# A nanobody against a VRR-NUC domain-containing protein

The surface we are looking at belongs to a VRR-NUC domain-containing protein. Our nanobody covers a strand, two helices and neighbouring loops, where hydrophobic side chains lie among charged ones.

Here is the target: MLEKMIEQKLGEAVKAKRGMCLKQTGIKGIPDRMVLLHDGKIGFVEVKQKGKKPRVLQVFRMKQLELLGFKCFVLDDVEQIGGIIDAIQSS

And here is the starting nanobody: QVQLQESGGGLVQPGGSLRLSCAASGTSISFSYLGWYRQAPGKERELVASIGIFGVTKYAESVEGRFTISRDNVKNTLYLQMNSLKPEDTAMYYCRDVNRNSWGQGTQVTVSS

The predicted pose of the binder on its target:
């Protein structure tokens, strides 16, 4: 499945939960998507085509966010979307 | 699809130690959030410890200082070192790949004098 299609499925699932899925361009290597859910829950999602790994700078950025206390996810299969949203909502 | 298999549970006396293992197969867990959960009879399944992609850990208040979660991405395995065990730690323990919402079948830990 193409990366763009996985991103679209993520956006649809987040919207169904009445959340916001925002594209990010502020810092090189930051995960593409910030997911905002009710009760102030925030998670960061890097979308990849199945089997592809994040680049070195993306790995570095996700570690920075994790150390700050945010959850970061690598999404390469639409079956992961539900679990990722649930994990963000439970944070 | 990832498959998870827990091991290392058993019967121990209060104050004892156990090390739980969760072997993953089918896919790599290197980029997943992982967690250990437990469920005692008549209670809801609760988070015990979690570990992020780069090793940032969190613990339930009731186990902090006694339990240590760790991961070995080369062996595709998640661990829980449980020290100073108490009767209240008696439960079925499950590992979880949070990203895939995949659970193991569980391993029983019983702490009894």
């Amino acid at each position: 499945m193409l990366e763009k299609m996985i991103e679209q499925k993520l956006g649809e699932a987040v919207k169904a939960k009445r959340g916001m899925c925002l594209k990010q361009t502020g810092i090189k290597g930051i995960p593409d998507r910030m997911v905002l859910l009710h009760d102030g829950k925030i998670g960061f999602v890097e979308v990849k085509q199945k089997g592809k790994k994040p680049r070195v700078l993306q790995v570095f950025r996700m570690k920075q966010l994790e150390l700050l206390g945010f959850k970061c996810f690598v999404l390469d299969d639409v079956e992961q979307i539900g679990g990722i949203i649930d994990a963000i909502q439970s944070s | 699809q990832v498959q998870l298999q827990e091991s290392g549970g058993g019967l121990v006396q209060p104050g004892g130690s156990l090390r739980l293992s969760c072997a993953a197969s089918g896919t790599s867990i290197s980029f997943s959030y992982l967690g250990w959960y437990r469920q005692a009879p008549g209670k809801e399944r609760e988070l015990v410890a979690s570990i992020g992609i780069f090793g940032v850990t969190k613990y339930a208040e009731s186990v902090e200082g006694r339990f240590t979660i760790s991961r070995d991405n080369v062996k595709n395995t998640l661990y829980l070192q449980m020290n100073s065990l108490k009767p209240e730690d008696t439960a079925m323990y499950y590992c979880r790949d949070v990203n895939r919402n995949s659970w193991g079948q569980g391993t029983q830990v019983t702490v009894s004098s």

Numbering runs sequentially along each chain, without an antibody scheme. Every structure and outcome comes from computer prediction, and nothing is measured in the laboratory.

At the outset, the binder's CDR1 sets Phe31 against target Lys53, Pro54 and Val74, and Tyr33 against Glu66 and the stretch from Lys71 to Phe73. CDR2 lies along the target helix carrying Val59 to Leu67, while CDR3 sits near the helix carrying Gln80 to Ala87. Each trial is built on, and compared with, the best design so far, which we call the template.

## Trial 1: F54L

We begin with F54L in CDR2, and the predicted effect is negative. The binder's Phe54 packs against target Val59, Met62 and Lys63, and its backbone hydrogen-bonds to Glu66. With leucine, the complex cannot be placed reliably. The smaller side chain may cover this patch less well in the present loop.

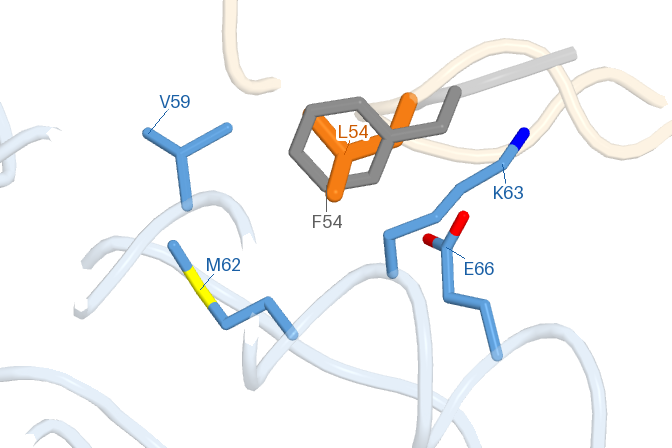
F54L is shown by target Val59, Met62, Lys63 and Glu66, with the old side chain gray, the new one orange and target residues blue. Here and below, any dashes link polar atoms that lie close in one sampled model; the discussion ignores those that don't recur across predictions.

## Trial 2: N99V

N99V, in CDR3, ranks about the same. Asn99 only grazes target Phe73, Val74, Gln80, Gly83 and Ile84. Valine might suit those largely nonpolar neighbours, but its position is too uncertain to interpret. We keep asparagine.

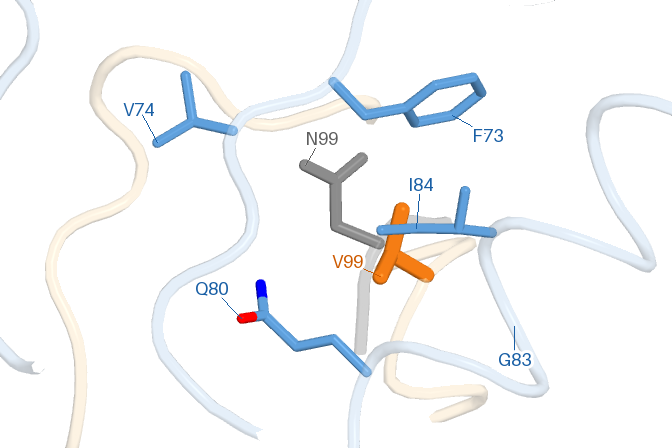
N99V appears with target Phe73, Val74, Gln80, Gly83 and Ile84.

## Trial 3: F54I, N99S and R100Q

With F54I, N99S and R100Q together, the modelled interaction gets weaker. They remove the ring lying on target Val59, Met62 and Lys63, and alter two CDR3 residues loosely touching Gln80. No dependable pose emerges, and we cannot divide the blame.

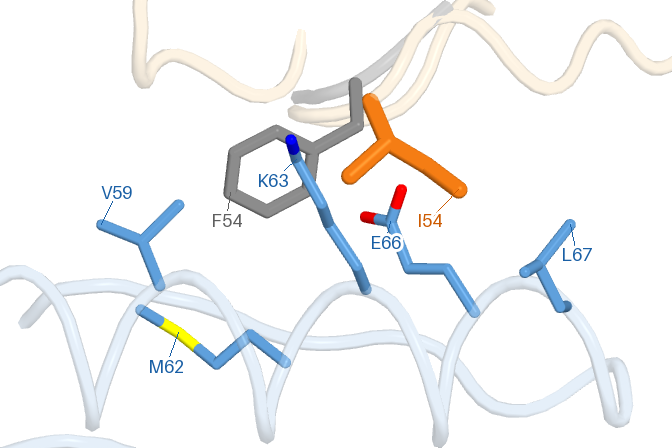
F54I is drawn beside target Val59, Met62, Lys63, Glu66 and Leu67.

## Trial 4: N101Q

For N101Q in CDR3, the predicted effect is positive. Asn101 just brushes target Gly83. Glutamine packs against that glycine and hydrogen-bonds to its backbone and to Asp86. One extra methylene apparently brings the amide within reach of the helix. This becomes our template.

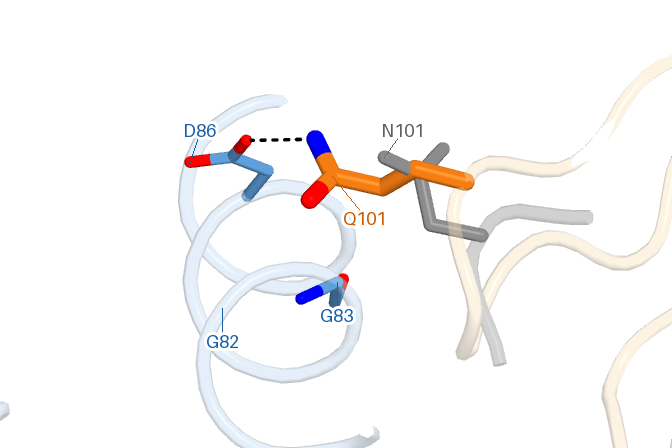
N101Q is shown near target Gly82, Gly83 and Asp86.

## Trial 5: N99T

N99T leaves the modelled interaction essentially unchanged. In this template, Asn99 packs against and hydrogen-bonds to target Gln80. Threonine does both and also reaches Phe73 and Ile84. Elsewhere, binder Tyr33 and Ile53 gain contacts, while Gln101 loses its bond to the target's Gly83 backbone. These shifts may cancel, and the template stands.

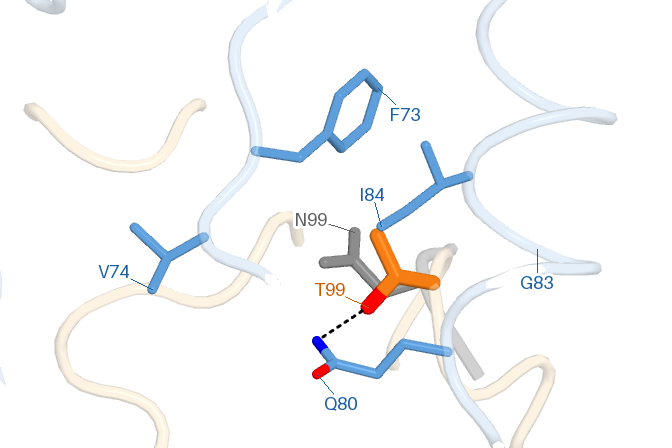
N99T appears among target Phe73, Val74, Gln80, Gly83 and Ile84.

## Trial 6: G52L

Back in CDR2, G52L ranks worse. Gly52 hardly meets target Glu66, and the leucine variant has no trustworthy placement. Perhaps this loop, with its current neighbours, cannot accommodate a side chain here.

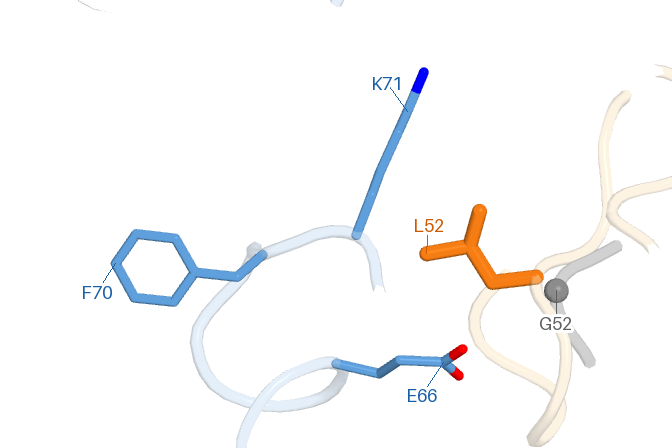
G52L is drawn with target Glu66, Phe70 and Lys71.

## Trial 7: F31P

The predicted effect of F31P, in CDR1, is neutral. Proline retains the ring's contact with target Val74 but gives up the target's Lys53 and Pro54. Hydrogen bonds involving target Glu66 and Gly83 also go, while binder Arg100 gains a salt bridge to Asp77, which may compensate. Phe31 stays.

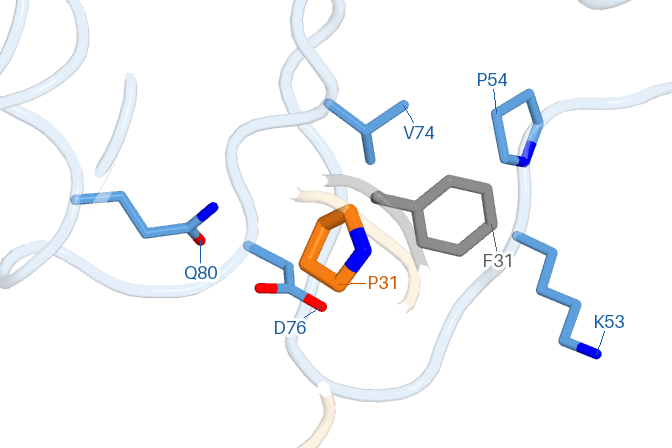
F31P is shown beside target Lys53, Pro54, Val74, Asp76 and Gln80.

## Trial 8: F54R, V56R and Q101F

Combine F54R, V56R and Q101F, and the modelled interaction gets much weaker. Two hydrophobic residues, packed along the target helix from Val59 to Leu67, become charged, and the amide bonding to Gly83 and Asp86 becomes a ring. Any of these could hurt, and without a reliable pose we cannot trace how.

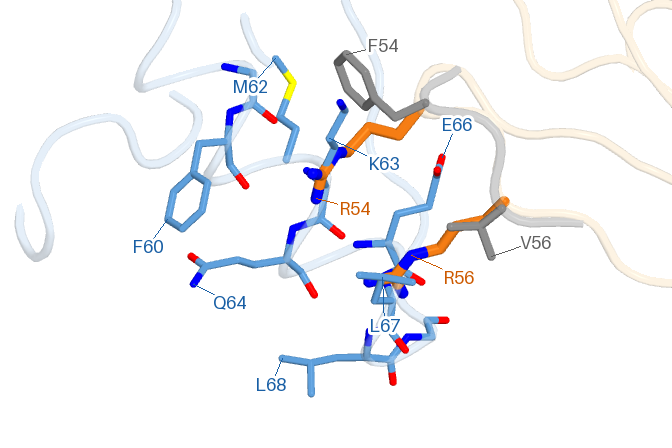
F54R and V56R, laid onto the earlier design's pose, appear by target Val59, Met62, Lys63, Glu66 and Leu67.

## Trial 9: Q101Y

Q101Y has a strongly negative predicted effect. Glutamine's hydrogen bonds to target Gly83 and Asp86 give way to an unresolved complex. A rigid, bulky ring probably cannot reproduce the fit of the flexible amide.

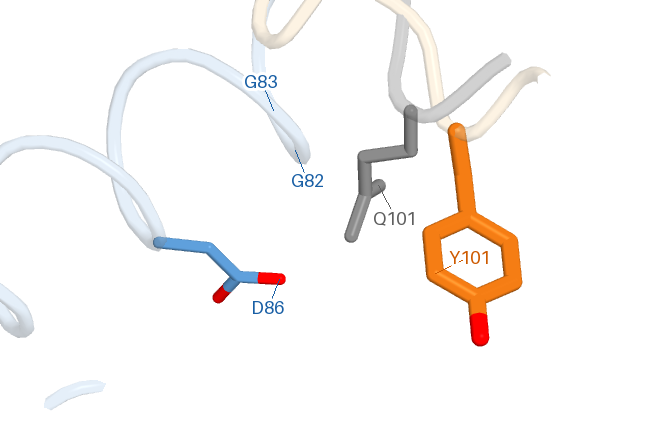
Q101Y, laid onto the earlier design's pose, is shown with target Gly82, Gly83 and Asp86.

## Trial 10: T27I

In CDR1, T27I ranks far worse. Thr27 has no consistent contact with the target, and the isoleucine variant cannot be positioned with confidence. The contacts do not explain this result.

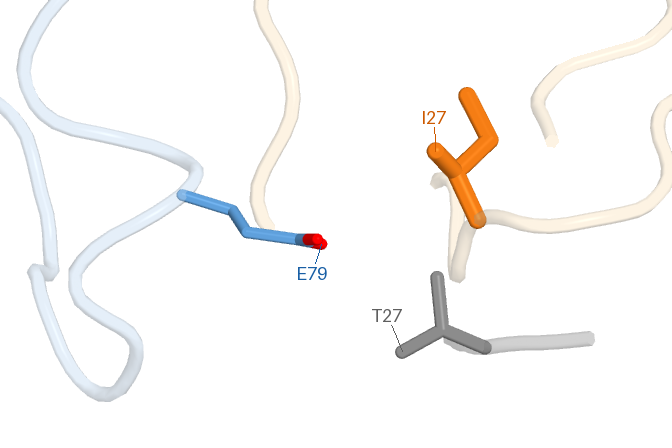
T27I is drawn with target Glu79.

## Trial 11: R100Q

Under R100Q alone, the modelled interaction becomes much weaker. In this template, Arg100 of CDR3 packs against target Glu79 and Gln80 and forms a salt bridge with Glu79. Glutamine is shorter and uncharged, so losing that pairing is a plausible cause, although the variant's pose is uncertain.

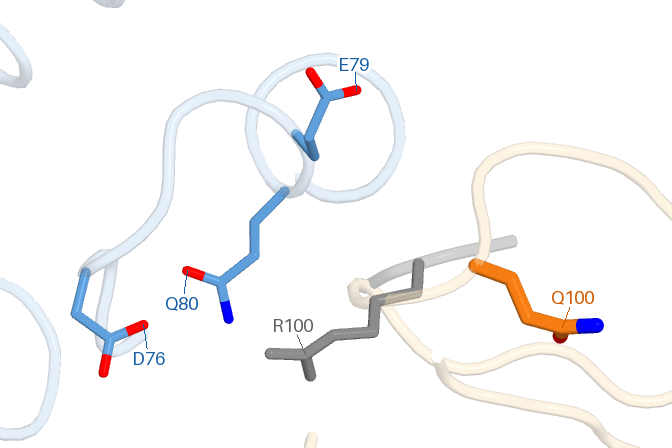
R100Q appears near target Asp76, Glu79 and Gln80.

## Trial 12: G52L, I53P and F54L

Now G52L, I53P and F54L arrive together in CDR2, and the design ranks better. Leu52 packs against target Glu66, which glycine only skimmed. The binder's new Pro53 gives up isoleucine's backbone bond to Glu66 and its packing on Phe73. Binder Leu54 keeps the ring's partners, Val59, Met62, Lys63 and Glu66, and its backbone now bonds to Lys63 as well as Glu66. In CDR1, Phe31 gains target Val59 and Tyr33 gains Ala87, while CDR3's Gln101 loses its bond to Gly83.

Remember that each leucine ranked worse alone. Proline restricts the backbone and may shape a loop in which both fit, but it is never tested separately, so the credit goes to the combination. All three mutations enter the template.

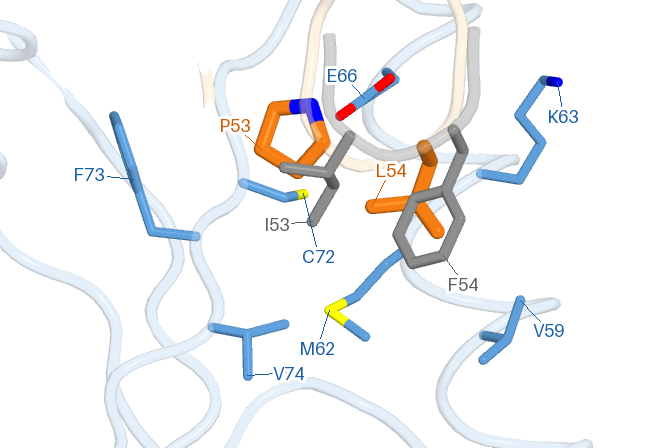
F54L and I53P are shown with target Val59, Met62, Lys63, Glu66 and Phe73.

## Trial 13: Y33W, N99R and R100K

For Y33W, N99R and R100K, the predicted effect is strongly negative. Beforehand, Tyr33 lies against target Lys71, Phe73 and Ala87, Asn99 against Gln80, and Arg100 pairs with Glu79 and hydrogen-bonds to Gln80. Afterwards, there is no credible pose. Crowding or altered charge geometry could be responsible, but no mutation is isolated.

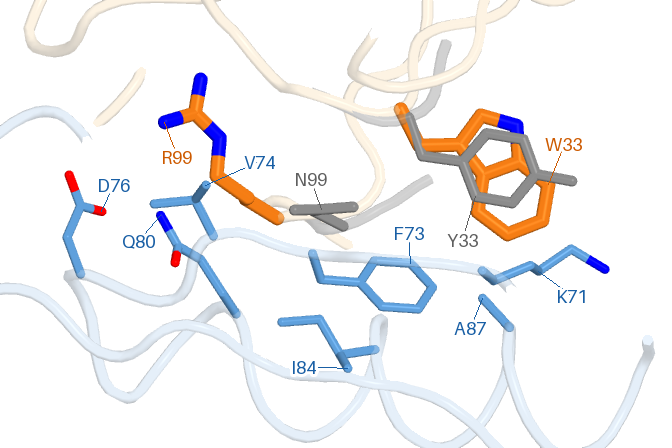
N99R and Y33W appear with target Lys71, Phe73, Gln80, Ile84 and Ala87.

## Trial 14: N99I

With N99I, the modelled interaction gets much stronger. Asparagine packs only against target Gln80, whereas isoleucine also reaches Phe73, Gly83 and Ile84. The backbones of binder Gly55 and Val56 gain hydrogen bonds to Glu66, though Tyr33 loses Phe73 and Ala87, and Gln101 stops packing on Gly83.

Isoleucine seems to fill a hydrophobic recess between strand and helix. Valine and threonine brought no gain, perhaps because they are shorter, although they were tried on earlier templates. We carry Ile99 forward.

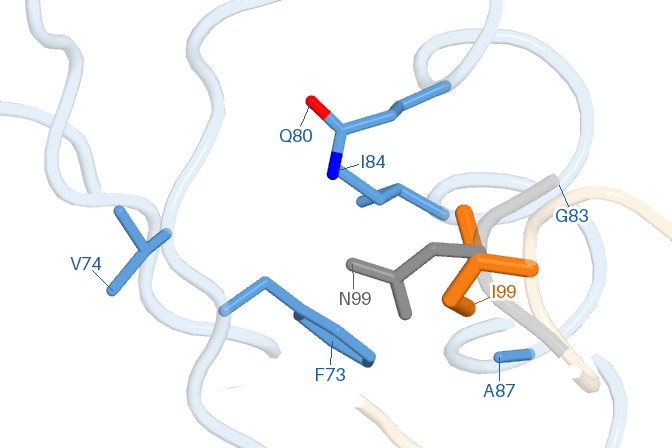
N99I is drawn among target Phe73, Val74, Gln80, Gly83, Ile84 and Ala87.

## Trial 15: V56E

V56E, in CDR2, ranks worse. Valine packs against target Glu66 and Leu67, with a backbone bond to Glu66. Glutamate instead puts a negative charge beside that acidic residue. Repulsion probably unsettles the loop, since binder Leu52 loses its Glu66 packing and Leu54 its backbone bonds to Lys63 and Glu66.

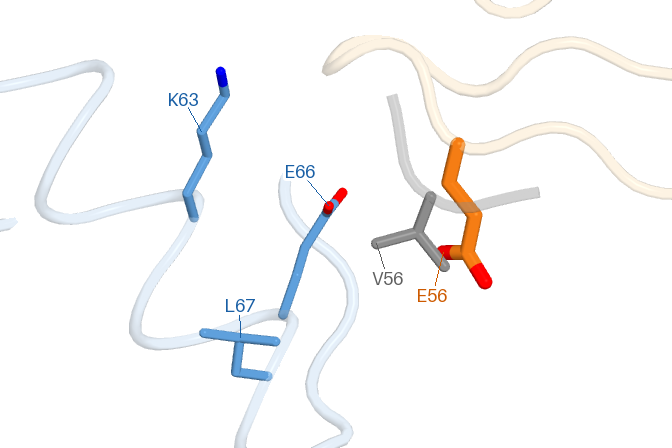
V56E is shown beside target Lys63, Glu66 and Leu67.

## Trial 16: I99W

The modelled interaction gets far weaker with I99W. Isoleucine's fit among target Phe73, Gln80, Gly83 and Ile84 is replaced by no dependable arrangement. Tryptophan is also hydrophobic, but is likely too large for this space.

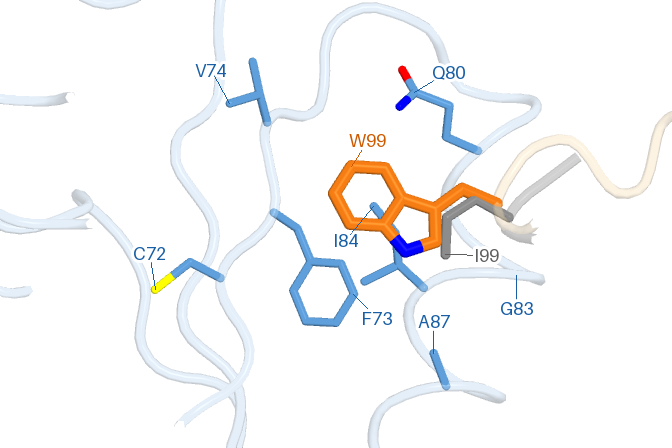
I99W appears with target Phe73, Val74, Gln80, Gly83, Ile84 and Ala87.

## Trial 17: L52G

L52G restores the original glycine, and the predicted effect is strongly negative. Leu52 packs against target Glu66 and Lys71, while glycine makes no lasting contact. Binder Leu54 and Gly55 also lose their backbone bonds to the target helix. So the leucine that hurt in trial 6 appears to support the remodelled loop, and we keep it.

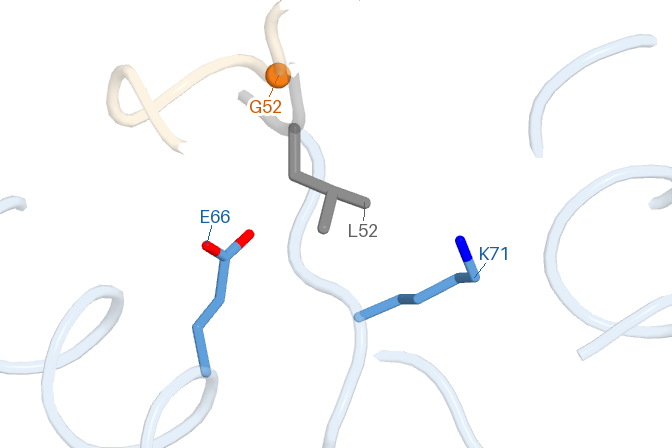
L52G is drawn with target Glu66 and Lys71.

## What this target wants from a binder

The best design comes from trial 14 and carries G52L, I53P, F54L, N99I and N101Q. It ranks far better than the start, with a moderately confident predicted interface.

Its sequence is: QVQLQESGGGLVQPGGSLRLSCAASGTSISFSYLGWYRQAPGKERELVASILPLGVTKYAESVEGRFTISRDNVKNTLYLQMNSLKPEDTAMYYCRDVIRQSWGQGTQVTVSS

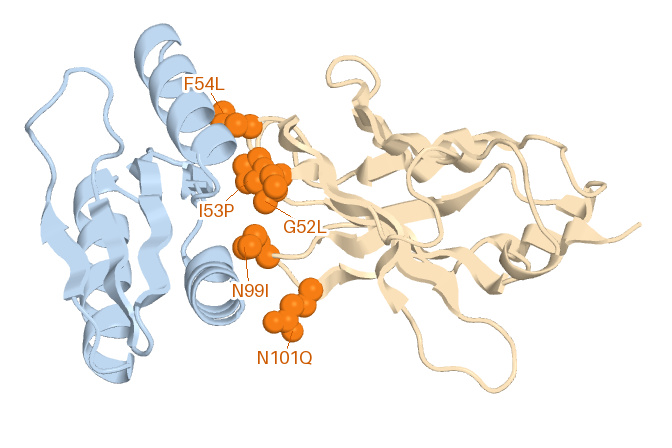
The whole final complex shows the target in pale blue, the binder in pale orange and the side chains that differ from the start as orange spheres.

The predictions favor a CDR2 that offers backbone hydrogen bonds to target Glu66 and Lys63, surrounded by hydrophobic side chains. Binder Leu52 lies against Glu66 and Lys71, Leu54 covers Val59 and Met62, and Val56 meets Leu67. The leucines are favored as a set with the binder's Pro53.

In CDR3, they favor a medium-sized, branched hydrophobic residue at 99, with isoleucine reaching target Phe73 and Ile84. Arginine is preferred to glutamine at 100, and glutamine to asparagine or tyrosine at 101, although their earlier salt bridge and hydrogen bonds do not persist in the final model. In CDR1, Tyr33 rests on target Lys71 and Phe31 covers the area around Val74, where proline is also tolerated.

The predictions argue against an acidic residue at binder position 56, bulky rings at 99 or 101, isoleucine at 27, and glycine at 52 once the loop is remodelled. They also suggest judging neighbouring CDR2 mutations together, because a side chain that ranks worse alone can belong to a better loop.